An arginine on an exposed strand marks this site on the single-stranded DNA-binding protein from Selenomonadaceae, with acidic residues and a short helix nearby. The binder is an antibody Fv, numbered sequentially along each chain. All structures and outcomes here come from a structural model and, though plausible, have not been measured.

Target sequence: MNHVTLSGTVFEPESRVAKSGMAVLTFRLSYYQGKGKDGKATYGGIDVTAFDRLAQAWDGQLQNKDKVIVTGHITLDKWEKDGKKYYKHRLIADDIGKQLDLFADVKPNGQYIQDEEVPF

Starting Fv: VH: QVQLTESGPGLVAPSQSLSITCTVSGFSLTSNQVHWVRQPPGKGLEWLVVIFGDDDTNYNSALKSRLSISKDNSKSQVFLKMNSLQTDDTAMYYCARGLPMDYWGQGTTLTVSS VL: DIELTQSPATLSVTPGDSVSLSCRASQSVNTLLHWYQQKSHESPRLLIKYASLLQSGIPSRFSGSGSGTDFTLSINSVETEDFGMYFCQQISSESQTFGGGTKLEIK

The two are predicted to dock like this:
């Protein structure tokens, strides 16, 4: 199984079309990975790639510093330069969601909850 | 605020080269692509070239031998060069951001005339 | 290169009419087609992206449909501000192209 869910902060989103004619959206995702020895927060980074309809739907919908949740799978890019081998993980997105302030979407319980008791 | 502004020579003699600059603000060239598009007087739009955030490029196939694009990320400038100008290269030249192109400059007019 | 043929070349209408503008591709571009408006003396303005997605800030009277080779831009109840040129653009290939345009003018 190769399945990943990460939440984090978006940087440098860009849309393009690959040589195959497929829509592609790329961005960097900064995710929290715990505290270091000094007690300060540490962050990791991973390049995220979305394809096709997901890329088309999210085109123009992401800005720097947007908070998102991404689900997908990891791939490993490998290359050589000057006799050295390099490796970089990439998250291939299956789904992207923006994180919302829960209270920002809740009016006096109108849209989100039709009743104070949801039967399902 | 996203802005793009084109600047160029205005008038150029045939057989010479065009150099025009797109100066951008409100976004970074390292993560946003910029296109050049031209429009001859009274005619439609012709896409010329794109430069991507990672410096990759795609060119209009009919004009590829005469076009080059480059940029200076630190100055927020994109440069278009076109060689061997002819009178039918007379047009308004626009730069635009993104794919699709959601922000456009006001354009700069190039006249190729002797 | 992929050719885009727009028709009609000119469309004369009265404000309040509903209209459809056609863009036909010489080969499939899937949904990788955008629509732009250009008013006199202005830069183009993005209206519809990926055949059918309305750009932010564009009035809902504009809509797009189609895939493959046949695409339509629809304007429900044309307003006086809508007169001008309309262009389709394909981004399916590395060498992108625009259609020749449709002029929407007052009857």
């Amino acid at each position: 199984m190769n399945h990943v869910t990460l939440s984090g902060t978006v940087f440098e989103p860009e849309s393009r079309v690959a040589k195959s004619g497929m829509a592609v959206l790329t961005f960097r995702l900064s995710y929290y990975q715990g505290k270091g020895k000094d007690g300060k927060a540490t962050y990791g980074g991973i390049d995220v790639t979305a394809f096709d309809r997901l890329a088309q739907a999210w085109d123009g919908q992401l800005q720097n510093k947007d908070k998102v949740i991404v689900t997908g799978h990891i791939t490993l890019d490998k290359w050589e330069k000057d006799g050295k081998k390099y490796y970089k993980h990439r998250l291939i997105a299956d789904d992207i969601g923006k994180q919302l302030d829960l209270f920002a979407d809740v009016k006096p319980n109108g849209q989100y909850i039709q009743d104070e008791e949801v039967p399902f | 605020q996203v802005q793009l502004t084109e600047s160029g020579p205005g008038l150029v003699a045939p057989s010479q080269s065009l150099s025009i600059t797109c100066t951008v603000s409100g976004f970074s060239l390292t993560s946003n692509q910029v296109h050049w598009v031209r429009q001859p007087p009274g005619k439609g739009l012709e896409w010329l070239v794109v430069i991507f955030g990672d410096d990759d490029t795609n060119y209009n196939s009919a004009l590829k031998s005469r076009l080059s694009i480059s940029k200076d990320n630190s100055k927020s400038q994109v440069f278009l060069k076109m060689n061997s100008l002819q009178t039918d290269d007379t047009a308004m030249y626009y730069c635009a951001r993104g794919l699709p192109m959601d922000y456009w400059g006001q354009g700069t007019t190039l006249t190729v005339s002797s | 290169d992929i050719e885009l043929t727009q028709s009609p070349a000119t469309l004369s209408v009265t404000p309040g009419d509903s209209v459809s503008l056609s863009c036909r591709a010489s080969q499939s571009v899937n949904t990788l087609l955008h629509w732009y408006q250009q008013k006199s003396h202005e830069s183009p303005r993005l209206l519809i992206k990926y055949a059918s997605l309305l750009q932010s800030g564009i009035p809902s009277r504009f809509s797009g449909s189609g895939s493959g080779t046949d695409f339509t831009l629809s304007i429900n109840s044309v307003e006086t501000e809508d007169f001008g040129m309309y262009f389709c653009q394909q981004i399916s290939s590395e060498s992108q192209t625009f259609g020749g345009g449709t002029k929407l003018e007052i009857k």

At the start, heavy-chain Phe52 and Leu99 rest against target Arg16, and heavy-chain Asp54 forms a salt bridge with it. The light chain reaches target Val17, Lys19, Gly21, Gln56 and Asp59. Each trial mutates the template, meaning the best design so far.

Trial 1 pairs heavy-chain S31T and G53F, and predicted binding is sharply reduced. Heavy-chain Ser31 lies against target Glu12, and the backbone of heavy-chain Gly53 hydrogen-bonds to target Glu14. A phenyl ring may crowd that close approach, but the variant has no reliable pose to show it.

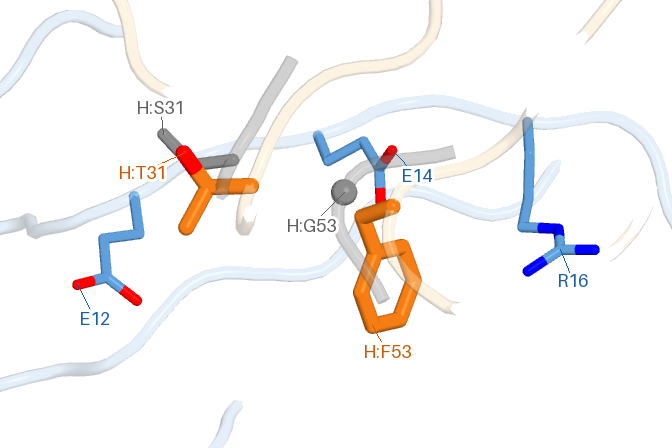
Heavy-chain S31T and G53F near target Glu12, Glu14 and Arg16, with old side chains gray, new ones orange and target residues blue. Here and below, any dashes link polar atoms that lie close in one sampled model; the text follows the consensus of the predictions, so the two can differ.

Trial 2 combines heavy-chain F52Y, D56A and L99Q with light-chain S92L, and computed binding goes down steeply. All three heavy-chain positions border target Arg16, while light-chain Ser92 grazes target Val17 and Gly21. The new contacts are uncertain, though trading leucine for polar glutamine could weaken packing along the arginine.

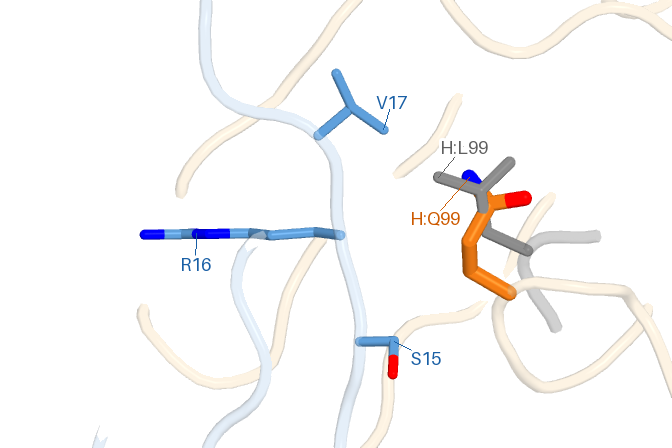
Heavy-chain L99Q beside target Ser15, Arg16 and Val17.

In trial 3, heavy-chain L99W with light-chain L32T is predicted to impair binding severely. The original leucines meet target Arg16 and Gly21, respectively. Tryptophan may be too bulky and threonine too short, but no dependable complex emerges to confirm either idea.

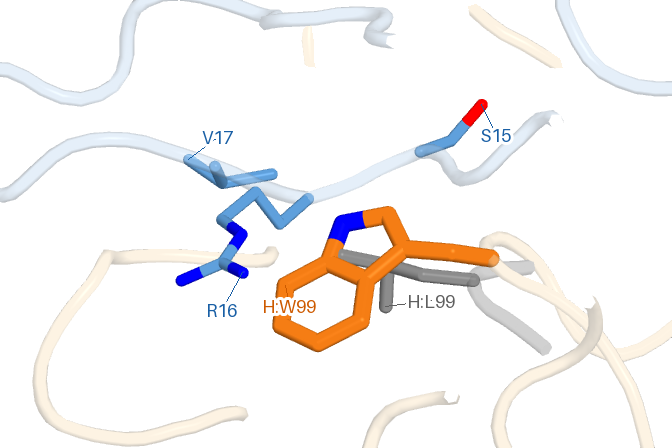
Heavy-chain L99W with target Ser15, Arg16 and Val17.

Trial 4, heavy-chain F52V plus light-chain E94P, is expected to reduce affinity greatly. It removes both the ring against target Arg16 and the carboxylate paired with target Lys19. Either loss might explain why the Fv no longer docks convincingly.

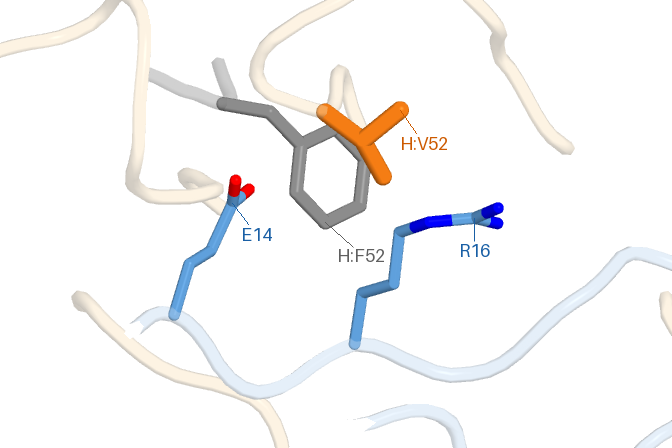
Heavy-chain F52V near target Glu14 and Arg16.

Trial 5 introduces heavy-chain F52K and light-chain L32H, Y50K and E94D, and the modelled interface deteriorates badly. The pose is unresolved. One lysine could repel target Arg16, and the other replaces a ring lying over target Gln56 and Asp59. The partners of target Gly21 and Lys19 also change.

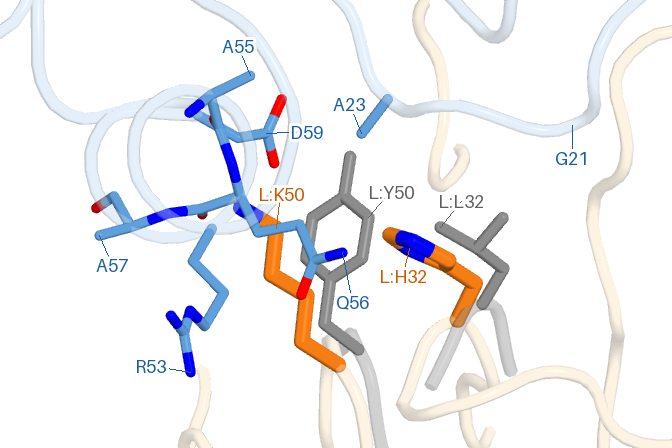
Light-chain L32H and Y50K overlaid on the template pose, with target Gly21, Ala23, Arg53, Ala55, Gln56, Ala57 and Asp59.

With heavy-chain D54R and light-chain Y50Q in trial 6, computed binding falls far below the template's. Heavy-chain Asp54 pairs with target Arg16, so reversing its charge plausibly turns attraction into repulsion. The aromatic cover for target Gln56 and Asp59 also goes, and the variant cannot be placed reliably.

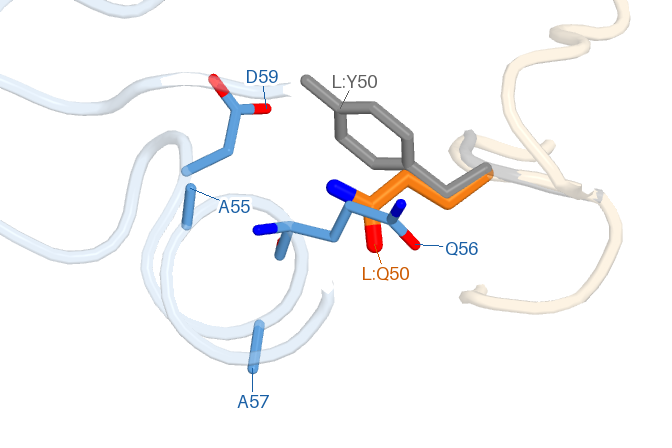
Light-chain Y50Q overlaid on the template pose, with target Ala55, Gln56, Ala57 and Asp59.

Trial 7 makes heavy-chain S31V and D56E and light-chain L32N and L53G, leaving predicted binding much reduced. The heavy-chain positions adjoin target Glu12 and Arg16. Light-chain Leu32 meets target Gly21, and light-chain Leu53 brushes target Gln56 and Ala57. Losing both leucines may cost nonpolar contact, although the new arrangement is unclear.

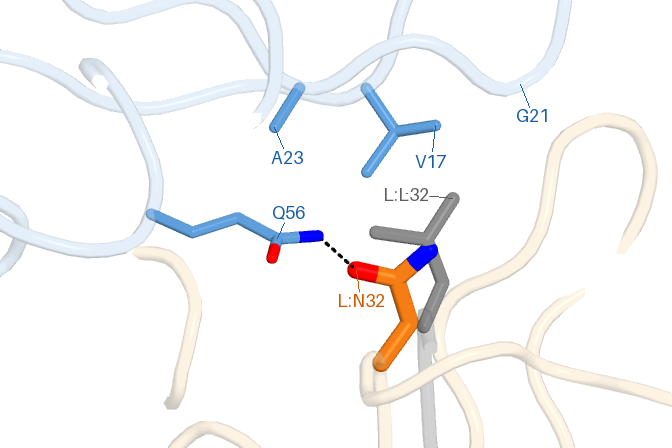
Light-chain L32N among target Val17, Gly21, Ala23 and Gln56.

Trial 8 joins heavy-chain S31D and D56L to light-chain K49Y and E94Q, a set expected to reduce affinity sharply. The light-chain mutations remove the charges that pair with target Asp59 and Lys19, and the new aspartate may repel target Glu12. No trustworthy pose is available to separate these effects.

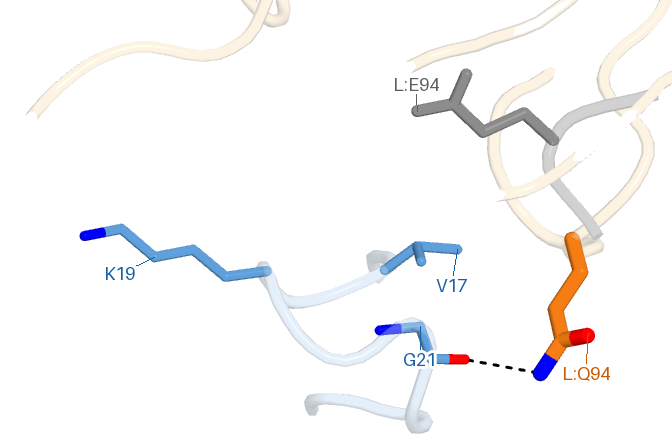
Light-chain E94Q beside target Val17, Lys19 and Gly21.

Trial 9 tests heavy-chain F52Y and D56G with light-chain K49L and S92L, and the modelled interface deteriorates severely. Leucine cannot reproduce the salt bridge from light-chain Lys49 to target Asp59, and glycine may loosen the loop facing target Arg16. Where this variant would sit is uncertain.

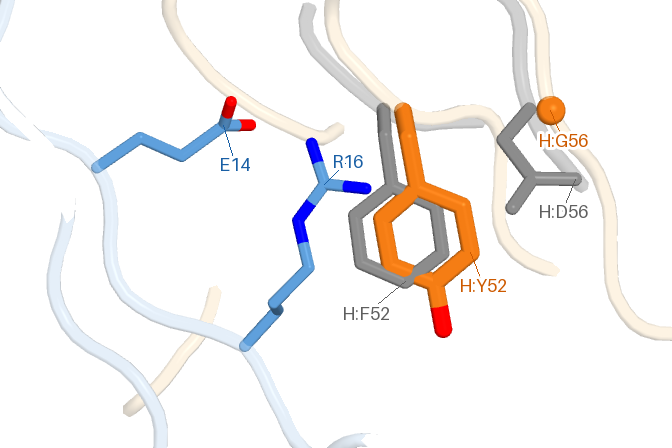
Heavy-chain F52Y and D56G overlaid on the template pose, with target Glu14 and Arg16.

Heavy-chain T30G and D54M, in trial 10, are predicted to impair binding greatly. Heavy-chain Thr30 only skims target Glu12, so removal of the carboxylate facing target Arg16 seems the likelier cause. The mutations are not tested apart, however, and their contacts are unresolved.

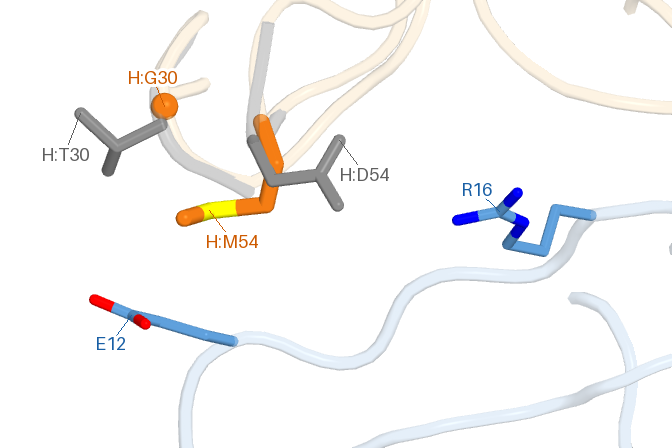
Heavy-chain D54M and T30G with target Glu12 and Arg16.

Trial 11 brings heavy-chain T30P, N32R, G53F and L99H, and computed binding goes down sharply. The first two positions lightly touch target Glu12 and Glu14, while the others supply a backbone hydrogen bond to target Glu14 and packing against target Arg16. With three loops altered and no credible pose, the contacts cannot identify a cause.

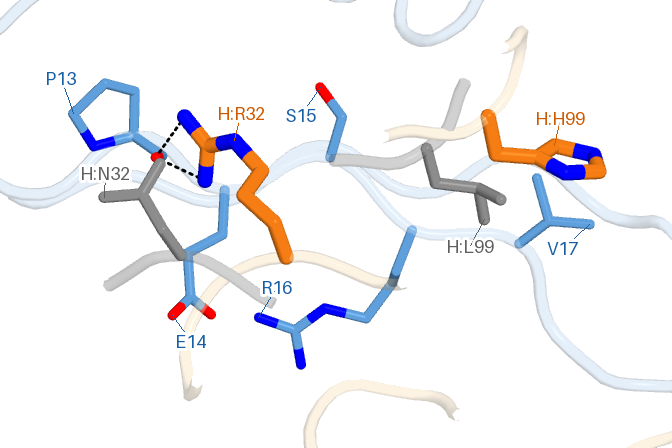
Heavy-chain L99H and N32R along target Pro13, Glu14, Ser15, Arg16 and Val17.

In trial 12, heavy-chain F52E and light-chain K49R leave predicted binding greatly reduced. The original residues engage target Arg16 and Asp59, and both replacements carry complementary charges, yet no convincing complex results. Charge alone may not substitute for the shape of the original side chains.

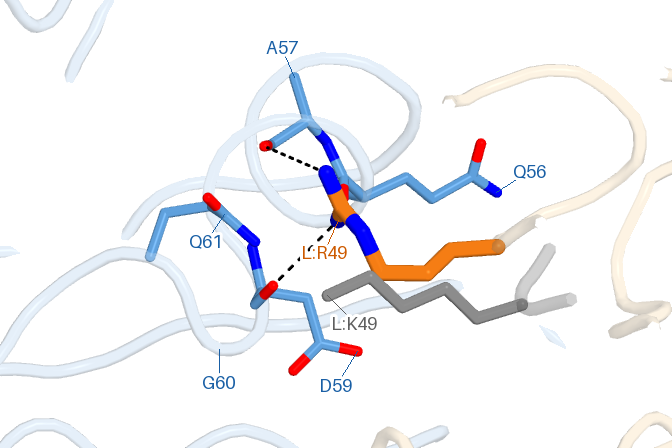
Light-chain K49R near target Gln56, Ala57, Asp59, Gly60 and Gln61.

Trial 13 pairs heavy-chain P100S with light-chain S93G, and predicted binding is greatly improved. Where proline scarcely reaches target Asp59, heavy-chain Ser100 hydrogen-bonds to it, offering a donor that proline lacks. Light-chain Tyr50 also gains a hydrogen bond to that aspartate, while light-chain Lys49 loses its salt bridge, and heavy-chain Leu99 adds packing against target Ser15. Light-chain position 93 has no consistent target contact before or after. The new hydrogen bonds are the likelier explanation, but glycine could help through loop shape. Both mutations enter the template, which until now has been the starting Fv.

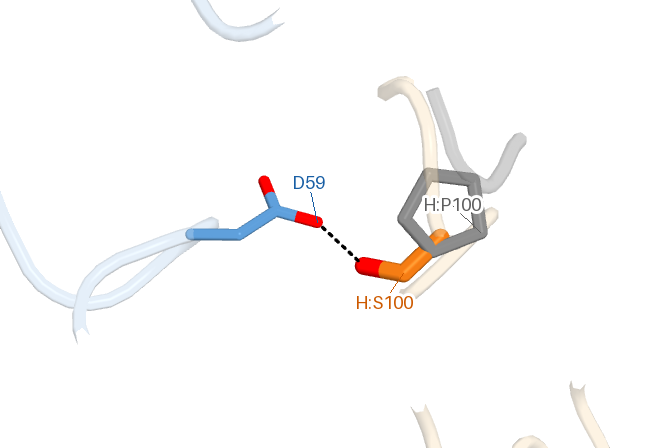
Heavy-chain P100S beside target Asp59.

Trial 14 applies heavy-chain F52L and S100P, and computed binding drops steeply. Restoring proline removes the new donor to target Asp59, while leucine replaces the flat ring against target Arg16. Both may matter, and the pose is too uncertain to tell.

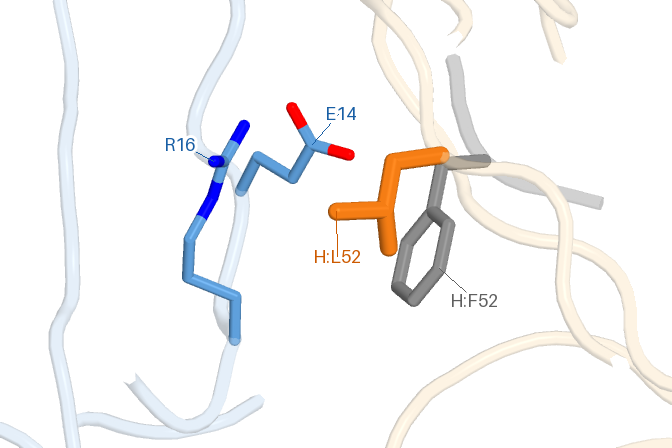
Heavy-chain F52L near target Glu14 and Arg16.

Trial 15, heavy-chain F52A with light-chain Y50E, is expected to reduce affinity by a wide margin. With both rings gone, the Fv shifts. Heavy-chain Ala52 makes no lasting contact, and light-chain Glu50 stays against target Gln56 but leaves target Asp59, bonding through its backbone to target Arg53. Heavy-chain Ser31 leaves target Glu12 for hydrogen bonds to the backbone of target Pro13 and Ser15. Heavy-chain Gln33 and Gly53 lose their hydrogen bonds to the strand, and heavy-chain Asp54 approaches the like charge of target Glu14. The rings may therefore help hold the Fv in register.

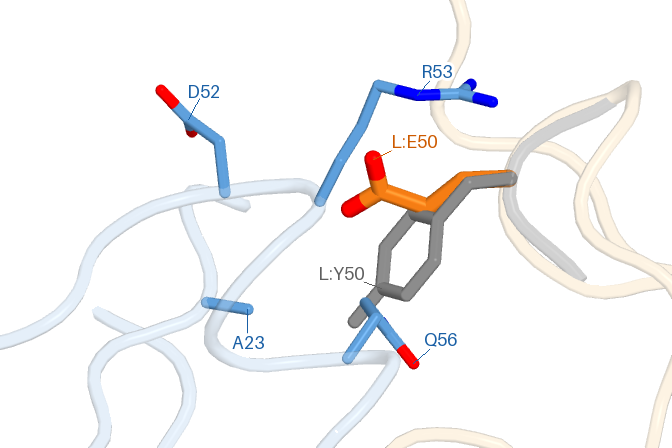
Light-chain Y50E, with the old binder overlaid on the new pose, near target Ala23, Asp52, Arg53 and Gln56.

Trial 16 combines heavy-chain F52Y, G53T and D56E with light-chain L32I and is expected to enhance affinity. Heavy-chain Tyr52 spans target Glu14 as well as Arg16. Heavy-chain Thr53 keeps the backbone bond to target Glu14 and adds packing and another hydrogen bond. Heavy-chain Glu56, longer than aspartate, turns a glancing contact with target Arg16 into a salt bridge. Light-chain Ile32 rests on target Ala23, whereas the current template's leucine meets target Val17. Heavy-chain Gln33 also gains a hydrogen bond to target Glu14, although heavy-chain Asp54 now sits near that like charge.

All four mutations are kept, and none can be credited alone. Heavy-chain F52Y and D56E also appear in earlier variants with much poorer predicted binding, so a losing combination does not rule out its members.

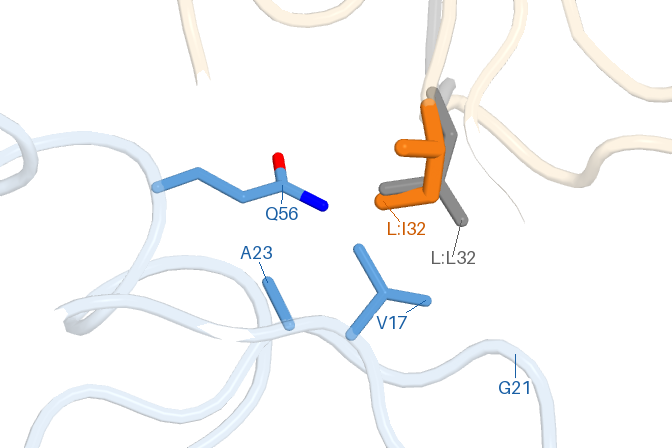
Light-chain L32I among target Val17, Gly21, Ala23 and Gln56.

The best design is that of trial 16, carrying heavy-chain F52Y, G53T, D56E and P100S and light-chain L32I and S93G. Its interface is modelled with confidence, and predicted binding is greatly improved over the start.

Final Fv: VH: QVQLTESGPGLVAPSQSLSITCTVSGFSLTSNQVHWVRQPPGKGLEWLVVIYTDDETNYNSALKSRLSISKDNSKSQVFLKMNSLQTDDTAMYYCARGLSMDYWGQGTTLTVSS VL: DIELTQSPATLSVTPGDSVSLSCRASQSVNTILHWYQQKSHESPRLLIKYASLLQSGIPSRFSGSGSGTDFTLSINSVETEDFGMYFCQQISGESQTFGGGTKLEIK

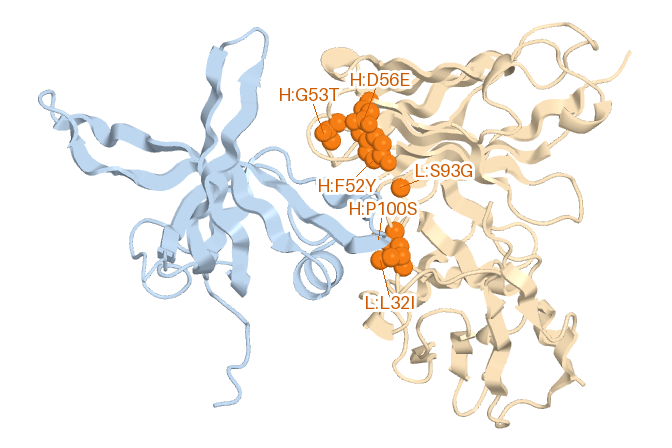
The whole final complex, with the target pale blue, the binder pale orange and side chains that differ from the start as orange spheres.

The predictions favor surrounding target Arg16 with both packing and negative charge: an aromatic ring at heavy-chain 52, leucine at heavy-chain 99, and carboxylates at heavy-chain 54 and 56. The target's acids suit neutral hydrogen-bond donors, with heavy-chain Gln33 and Thr53 serving target Glu14, and heavy-chain Ser100 and light-chain Tyr50 serving target Asp59, whose backbone also bonds to light-chain Lys49. Light-chain Thr31, Tyr50 and Leu53 hold target Gln56, while aliphatic side chains at light-chain 32 and 91 cover target Ala23 and Val17.

The predictions disfavor losing the rings at heavy-chain 52 or light-chain 50, removing the acid at heavy-chain 54, placing phenylalanine at heavy-chain 53, and making heavy-chain 99 bulky or polar or light-chain 32 polar. Replacements of heavy-chain Ser31 and light-chain Lys49 or Glu94 also accompany large predicted losses. Every trial changes several residues, so these cautions rest on combinations rather than isolated mutations.